Interviewer: What is the starting design, and how does it sit?

Designer: It is a nanobody against a VOC family protein from Actinomycetes. All structures and binding effects here are model predictions, so experiments might show something different.

Interviewer: The target sequence is MMTVSVRYIVDDARVAAAFYRDHLGFRVRMEAGAGFAMLDRDDLRLLLNAPGAGGAGQGDGRRPPEPGGWNRIQLEVDDVAAARARLAEAGVELRSPVLHGNAGSQVLVADPSGNLVELFERATT

The starting nanobody is DVQLVESGGGLVQPGGSLRLSCAASGRTSSIILSGWFRQAPGKAREFVVAIFGDVFVFDAVSLEGRFTISRDNAKNTVYLQINSLRPEDTAVYYCASVTNEEVIRFDEPSSYDYWGQGTLVTVSS

Predicted complex (target, then binder):
């Protein structure tokens, strides 16, 4: 069985792990202080890595890696509007309204370090 | 119930290399994480390296990448390759495993529920 992993650079792995566990349904599997956490949700493995932590926390030899950018994981949900409302009430930073397209509807939210997560509801067939 | 047996220790020259083996028996399919620790005379047991699955490696930064872990699943055996040996590497080396589903702190001995009896590595001065 093959597992796909995505690594997010985060400011503090403990804070970020709590965010993903509490709001996005991830389960924490491993952790090492503020430097690293490994979480899973379904068949996605999410690696949360602080700059400077371990080999993966090294930059290009001149600057450390940074969080942010537009690349994001996509999490499918049954009702993206309801998910958005729940996350807004919980104080999660929203980065878009509900956006509608042919394949479905999406919302962007931010984690505590400014990384994006996309919530996606498939169009009814 | 997992049993772990280390082998491959011995006397080596500074700058040399050594490969330790940790053979696992019993309920080996329950092992989630395999790791190596070491204990020098008069010191606390110290984390060296661990492997989750076949590919995720966690190592002690202070050891400067001189310690490499690998696994042979067909033999239920984990290896520790020790390179560029120094007198301060003299210690009893222990393999350990994690089989429980709790959040794993891979560098803490208390997270490991099975331990081998150890194998002595002596680096001549």
């Amino acid at each position: 069985m093959m597992t796909v992993s995505v690594r997010y650079i985060v400011d503090d792995a403990r804070v970020a792990a709590a965010f993903y566990r509490d709001h996005l349904g991830f389960r924490v599997r491993m952790e090492a202080g503020a430097g690293f956490a490994m979480l899973d949700r379904d068949d996605l493995r999410l690696l949360l890595n602080a700059p400077g932590a371990g080999g993966a926390g090294q930059g290009d030899g001149r600057r450390p890696p940074e969080p942010g950018g537009w690349n994001r994981i996509q999490l499918e949900v049954d009702d993206v509007a309801a998910a958005r409302a729940r996350l807004a009430e919980a104080g999660v930073e929203l980065r878009s309204p509900v956006l509608h397209g042919n394949a479905g509807s999406q919302v962007l939210v931010a984690d505590p370090s400014g990384n994006l997560v996309e919530l996606f509801e498939r169009a009814t067939t | 119930d997992v049993q772990l047996v280390e082998s491959g220790g011995g006397l080596v020259q500074p700058g040399g290399s050594l490969r330790l083996s940790c053979a696992a028996s019993g309920r080996t399919s329950s092992i989630i994480l395999s790791g190596w620790f070491r204990q020098a005379p008069g010191k606390a047991r110290e984390f060296v390296v661990a492997i989750f699955g076949d590919v995720f490696v966690f190592d002690a930064v202070s050891l400067e990448g001189r310690f490499t872990i690998s696994r042979d699943n067909a033999k239920n055996t984990v290896y520790l390759q020790i390179n560029s040996l120094r007198p301060e590497d003299t210690a009893v080396y222990y393999c350990a495993s994690v089989t429980n589903e709790e959040v794993i702190r891979f560098d803490e001995p208390s997270s490991y529920d099975y331990w081998g009896q150890g194998t002595l590595v002596t680096v001549s001065s």

Which residues meet?

Designer: Numbering runs sequentially along each chain, without an antibody scheme. The binder's CDR3 lies along a target strand, where Ile104 forms backbone-to-backbone hydrogen bonds with Arg29 and Glu31. Its neighbour Arg105 makes a salt bridge to Glu31, while Val103 rests on target Val28 and Glu31, and Phe106 on target Ala32 and Phe36.

Binder Leu33 in CDR1, Phe52 and Phe58 in CDR2, and Ile104 surround target Met30. Binder Phe56 covers target Met38, Arg45 and Leu47.

Interviewer: What happens with Glu101Tyr and Arg105Phe in CDR3?

Designer: The modelled interface deteriorates sharply, leaving no reliable placement for the nanobody. Glu101 has no stable contact to lose, but phenylalanine cannot replace Arg105's salt bridge to target Glu31. That is a plausible cause, though the two mutations are not separated.

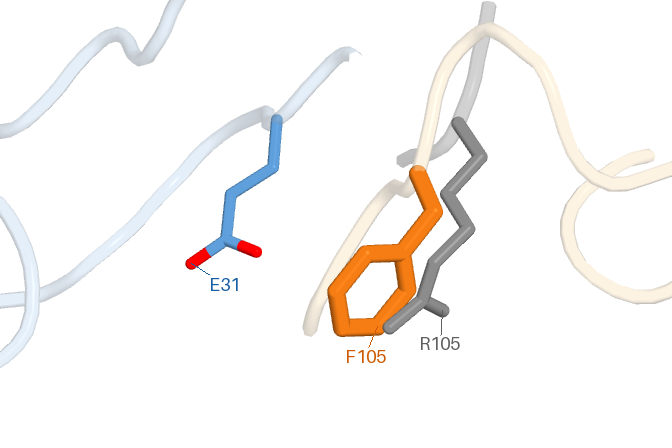
Arg105Phe beside target Glu31, with the old side chain gray, the new one orange and target residues blue. The close-ups each come from a single predicted structure, whose polar contacts are dashed; the text goes by what most predictions agree on, which may be fewer bonds.

Interviewer: And Leu33Tyr with Phe58Tyr?

Designer: This design underperforms in silico, and its pose is uncertain. Both original side chains touch target Met30, and Phe58 also meets target Phe36. Extra bulk and hydroxyl groups may suit that oily patch poorly, but either mutation could be responsible.

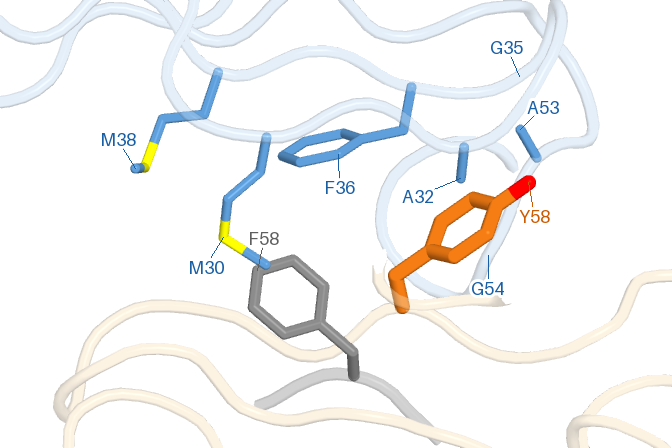
Phe58Tyr with target residues including Met30, Phe36 and Met38.

Interviewer: How about Phe52Tyr with Asp107Tyr?

Designer: Computed binding goes up, and this becomes the working design. Tyr52 keeps phenylalanine's contacts with target Met30 and Met38. In CDR3, Tyr107 lies against target Ala32, where aspartate had no lasting contact. Binder Glu101 and Glu102 also gain backbone hydrogen bonds to target Arg29. The added ring may help seat the loop, although the credit belongs to the pair.

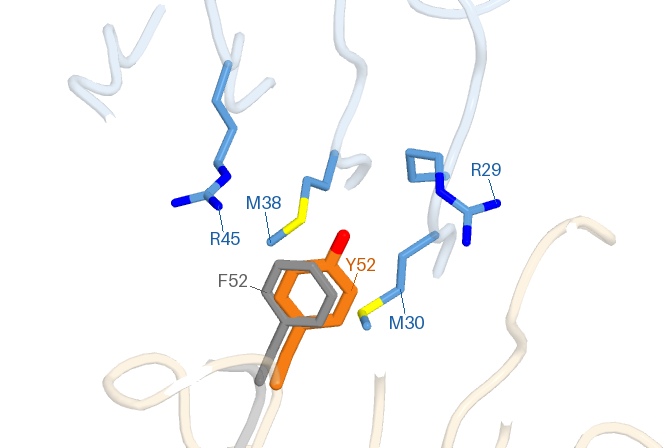
Phe52Tyr among target Arg29, Met30, Met38 and Arg45.

Interviewer: What does Phe106Leu do on top of that?

Designer: It is predicted to strengthen binding and is carried forward. Leucine touches target Met30 and Ala32, as phenylalanine does in the preceding working design, and adds a backbone-to-backbone hydrogen bond with target Glu31. Its shape may let the two backbones pair more closely. The gain comes despite lost packing between binder Val103 and Met30, and between binder Arg105 and Glu31.

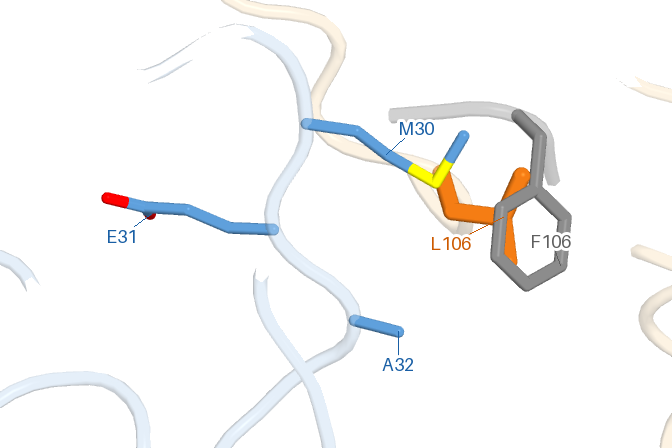
Phe106Leu beside target Met30, Glu31 and Ala32.

Interviewer: What about Ile32Leu in CDR1?

Designer: Computed binding stays about level, so the working design keeps isoleucine. Either side chain only grazes target Arg29, and the swap offers that charge nothing new. A salt bridge between binder Glu101 and target Arg27 disappears, with little net effect.

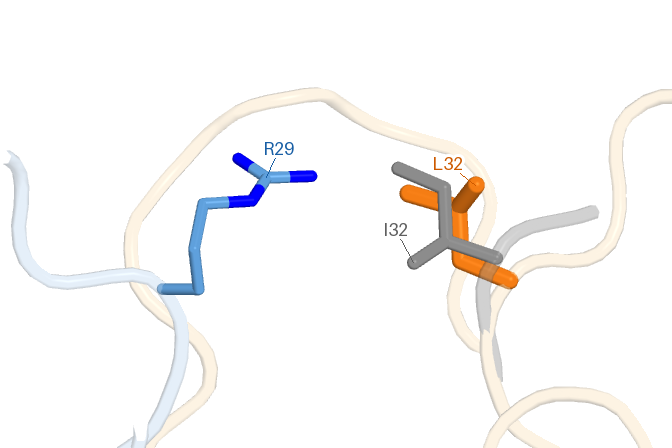
Ile32Leu near target Arg29.

Interviewer: And Ile32Asp together with Phe58Tyr?

Designer: The modelled interface deteriorates. Asp32 finds no stable partner, losing isoleucine's faint touch on target Arg29. Tyr58 keeps target Phe36 but leaves Met30 for Ala32 and Gly54. Binder Phe56 trades target Arg45 for Phe36, while binder Leu33 gains packing on Met30 and Tyr52 a hydrogen bond to Arg29. The hydroxyl at 58 may rearrange CDR2 unfavorably, but its effect is not isolated.

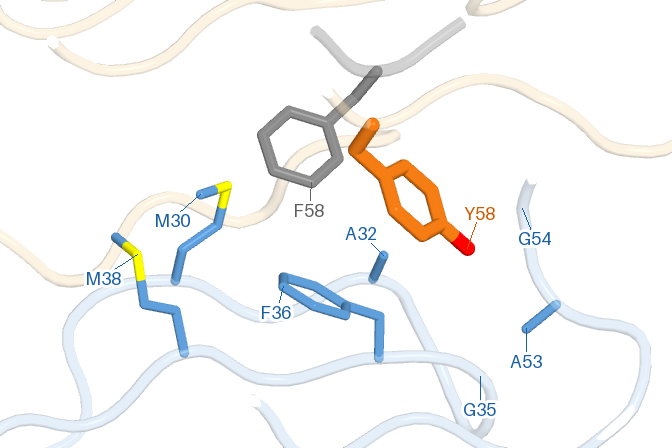
Phe58Tyr with target residues including Met30, Ala32, Phe36 and Gly54.

Interviewer: How does Leu33Tyr fare alone?

Designer: Computed binding goes down steeply, and no dependable pose emerges. In the working design, Leu33 only brushes target Met30, so losing that contact hardly explains the drop. There may simply be no room for a ring.

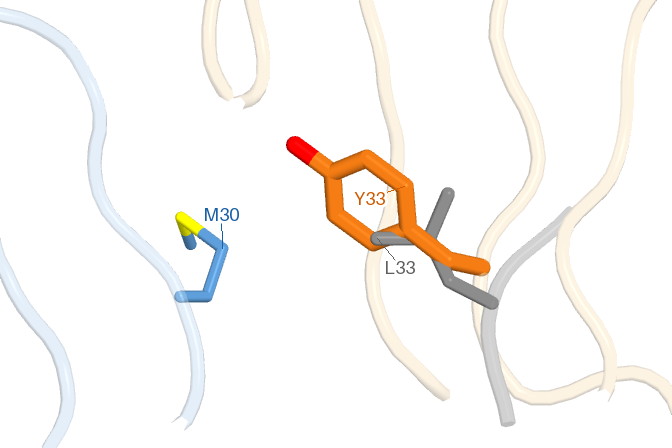
Leu33Tyr near target Met30.

Interviewer: What comes of Phe56Val with Leu106Arg?

Designer: The pair badly underperforms in silico, with no trustworthy binding arrangement. Valine is probably too short to span target Met38, Arg45 and Leu47 as Phe56 does. Arginine brings a charge where Leu106 lies against nonpolar target Met30 and Ala32. Either could do the damage.

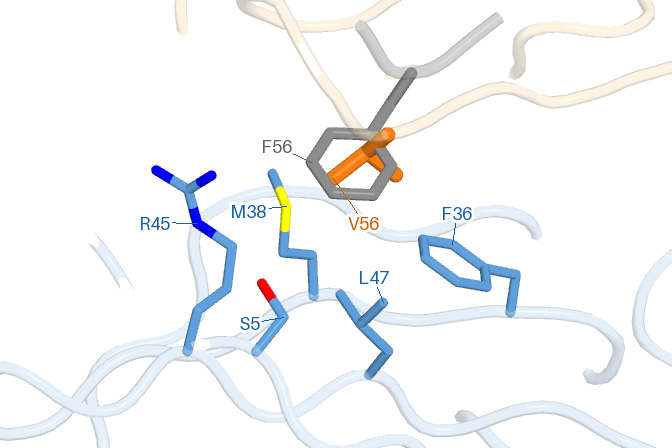
Phe56Val with target Ser5, Phe36, Met38, Arg45 and Leu47.

Interviewer: And Ile32Asp with Asn100Ser?

Designer: The modelled interface improves, making this the working design. Both original residues only skim target Arg29. Now Asp32 forms a salt bridge with it, and Ser100 in CDR3 makes a backbone hydrogen bond to it. Binder Tyr52 and Ile104 also settle against that arginine. Aspartate found no partner when combined with Phe58Tyr, so its value seems to depend on context. Perhaps the smaller serine makes room, but neither mutation is seen alone.

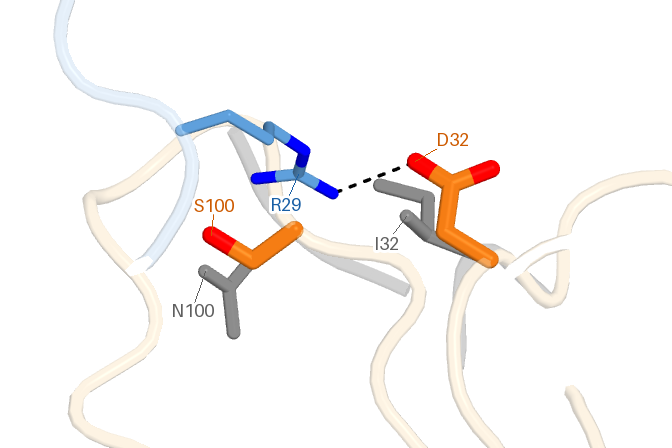
Ile32Asp and Asn100Ser around target Arg29.

Interviewer: What about Leu106Ile with Tyr107Asp?

Designer: Together they are predicted to weaken binding greatly. Locally, little changes: Ile106 keeps target Met30, Ala32 and the backbone bond to Glu31, and Asp107 still touches Ala32. However, the nanobody shifts. Binder Asp32 and Tyr52 lose target Arg29, and binder Phe56 loses target Met38, which suggests that this end of CDR3 helps position the other loops.

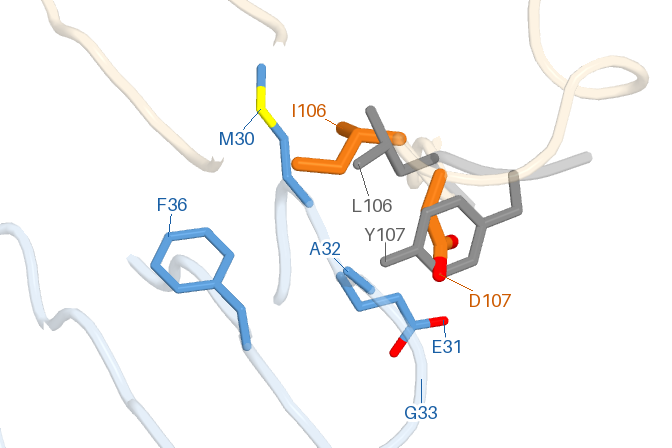
Leu106Ile and Tyr107Asp with target Met30, Glu31, Ala32, Gly33 and Phe36.

Interviewer: And Glu101Gln with Tyr107Asp?

Designer: Computed binding goes down a long way. Neutral glutamine gives up Glu101's salt bridge to target Arg27 and only grazes target Arg29. Asp107 keeps target Ala32 and adds a hydrogen bond to the backbone of target Gly33, while binder Val61 reaches target Ala53. These gains apparently cannot compensate, as Asp32, Tyr52 and Phe56 lose the same contacts as in the previous design. Both designs share Tyr107Asp, which makes it a suspect.

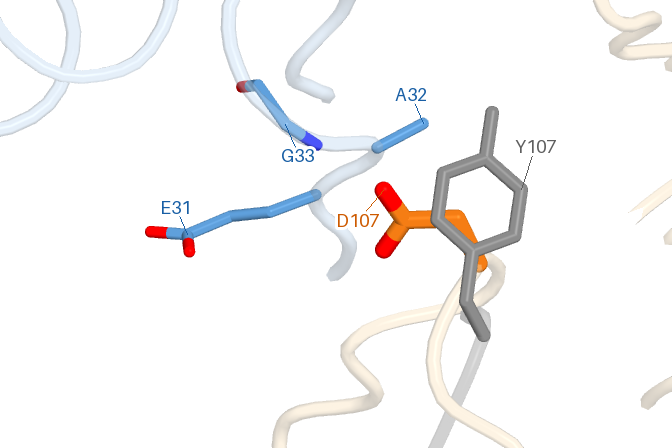
Tyr107Asp beside target Glu31, Ala32 and Gly33.

Interviewer: What if Glu101Gln is paired with Leu106Ile?

Designer: That also underperforms in silico by a wide margin. Gln101 again lacks the bridge to target Arg27. Ile106 holds target Met30 and the Glu31 backbone bond but loses Ala32. Binder Phe58 picks up Ala32 and Tyr107 reaches target Gly33, while binder Tyr52, Ser100 and Glu102 all lose contacts with target Arg29. The pairing leaves each mutation's share unclear.

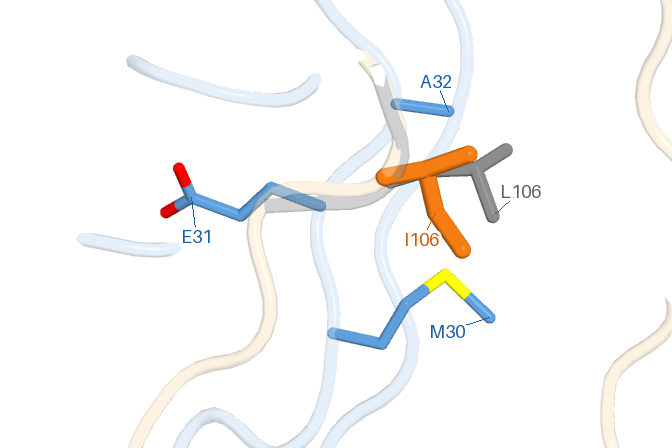
Leu106Ile with target Met30, Glu31 and Ala32.

Interviewer: How does Ile104Gln turn out?

Designer: It is predicted to weaken binding severely, and the nanobody has no clear pose. Ile104 bonds to the backbone of target Arg29 and Glu31 while packing against Arg29 and Met30. Glutamine could in principle make the same backbone bonds, so the likely problem is replacing a nonpolar, strand-favoring side chain with a flexible polar one.

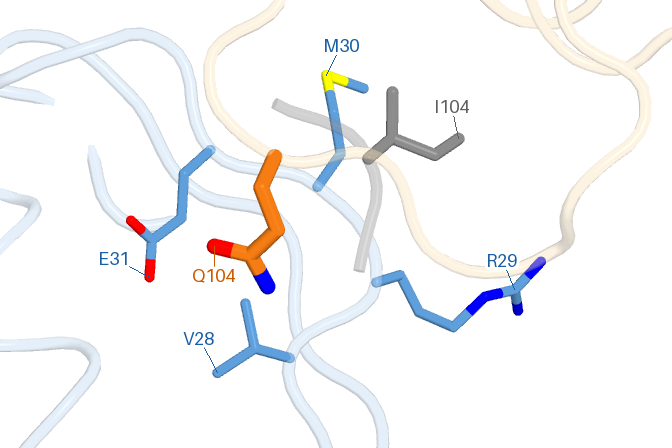
Ile104Gln along target Val28, Arg29, Met30 and Glu31.

Interviewer: And Leu106Ile by itself?

Designer: The modelled interface deteriorates heavily. Isoleucine retains target Met30 and the Glu31 backbone bond but loses Ala32. Again binder Phe58 gains Ala32 and Tyr107 gains target Gly33. Binder Tyr52 and Ser100 lose target Arg29, and Glu101 loses its bridge to target Arg27. Branching next to the backbone may disturb how the loop sits. This mutation could therefore account for both earlier drops that include it.

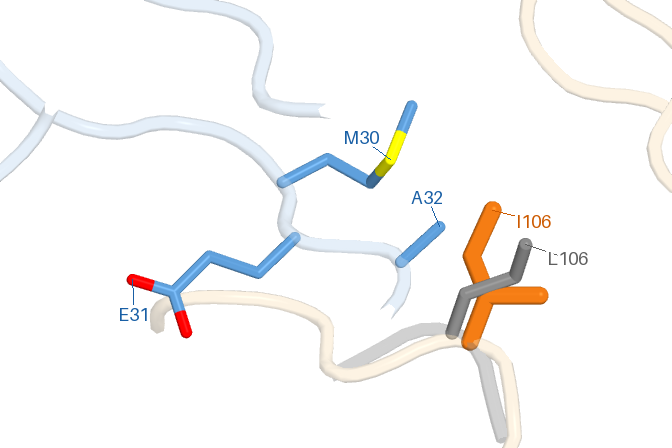
Leu106Ile against target Met30, Glu31 and Ala32.

Interviewer: What about Phe58Tyr with Tyr107Asn?

Designer: Computed binding goes down substantially. Tyr58 again keeps target Phe36 but exchanges Met30 for Ala32, which the smaller Asn107 still touches. Binder Leu33 gains Met30, and binder Asp59 and Val61 reach target Gly55 and Gly52, respectively. However, binder Tyr52 and Ser100 lose target Arg29, and Phe56 loses target Met38. The contacts seem to slide away from the core, through either mutation or both.

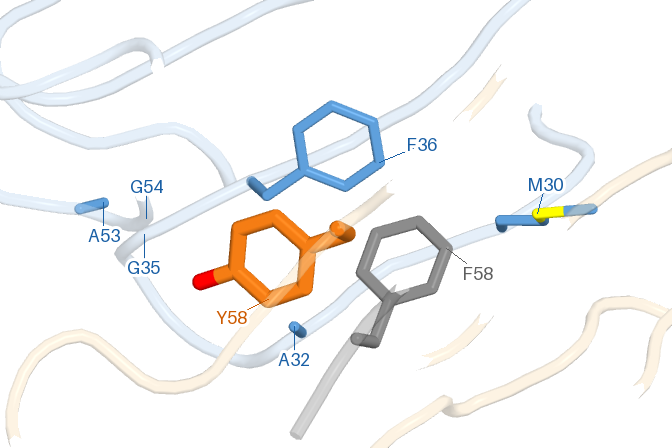
Phe58Tyr with target residues including Met30, Ala32 and Phe36.

Interviewer: Which design is best overall?

Designer: The one carrying Ile32Asp, Phe52Tyr, Asn100Ser, Phe106Leu and Asp107Tyr. It far outperforms the start in silico, with a confidently modelled interface.

Its sequence is DVQLVESGGGLVQPGGSLRLSCAASGRTSSIDLSGWFRQAPGKAREFVVAIYGDVFVFDAVSLEGRFTISRDNAKNTVYLQINSLRPEDTAVYYCASVTSEEVIRLYEPSSYDYWGQGTLVTVSS

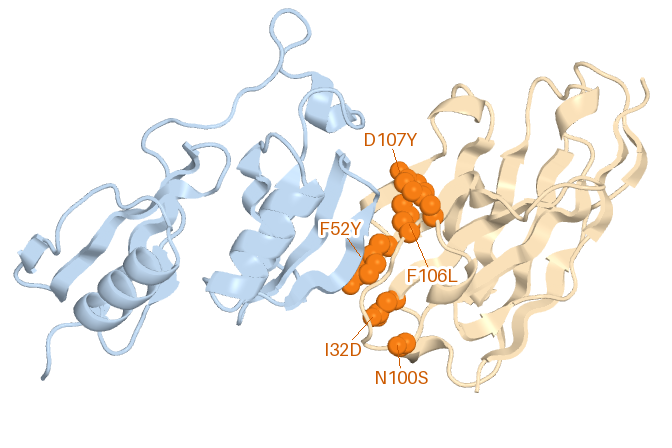
The whole final complex, with the target pale blue, the binder pale orange and side chains that differ from the start as orange spheres.

Interviewer: So what does this target want from a binder?

Designer: The predictions favor a CDR3 paired with the target strand from Arg29 to Glu31, using isoleucine at binder position 104 and leucine at 106, followed by tyrosine at 107 against target Ala32. They favor aromatic rings at binder 52, 56 and 58 over the patch formed by target Met30, Phe36, Met38 and Leu47. Opposite charges complete the interface: binder Asp32, alongside a small Ser100, meets target Arg29, binder Glu101 meets target Arg27, and binder Arg105 meets target Glu31.

The clearest mutations to avoid are Leu33Tyr, Ile104Gln and Leu106Ile, each very costly alone in the predictions. Tyrosine at 58, valine at 56, arginine at 106, a small polar residue at 107, and losing the charge at 101 or 105 also look unfavorable, though that evidence comes only from paired mutations.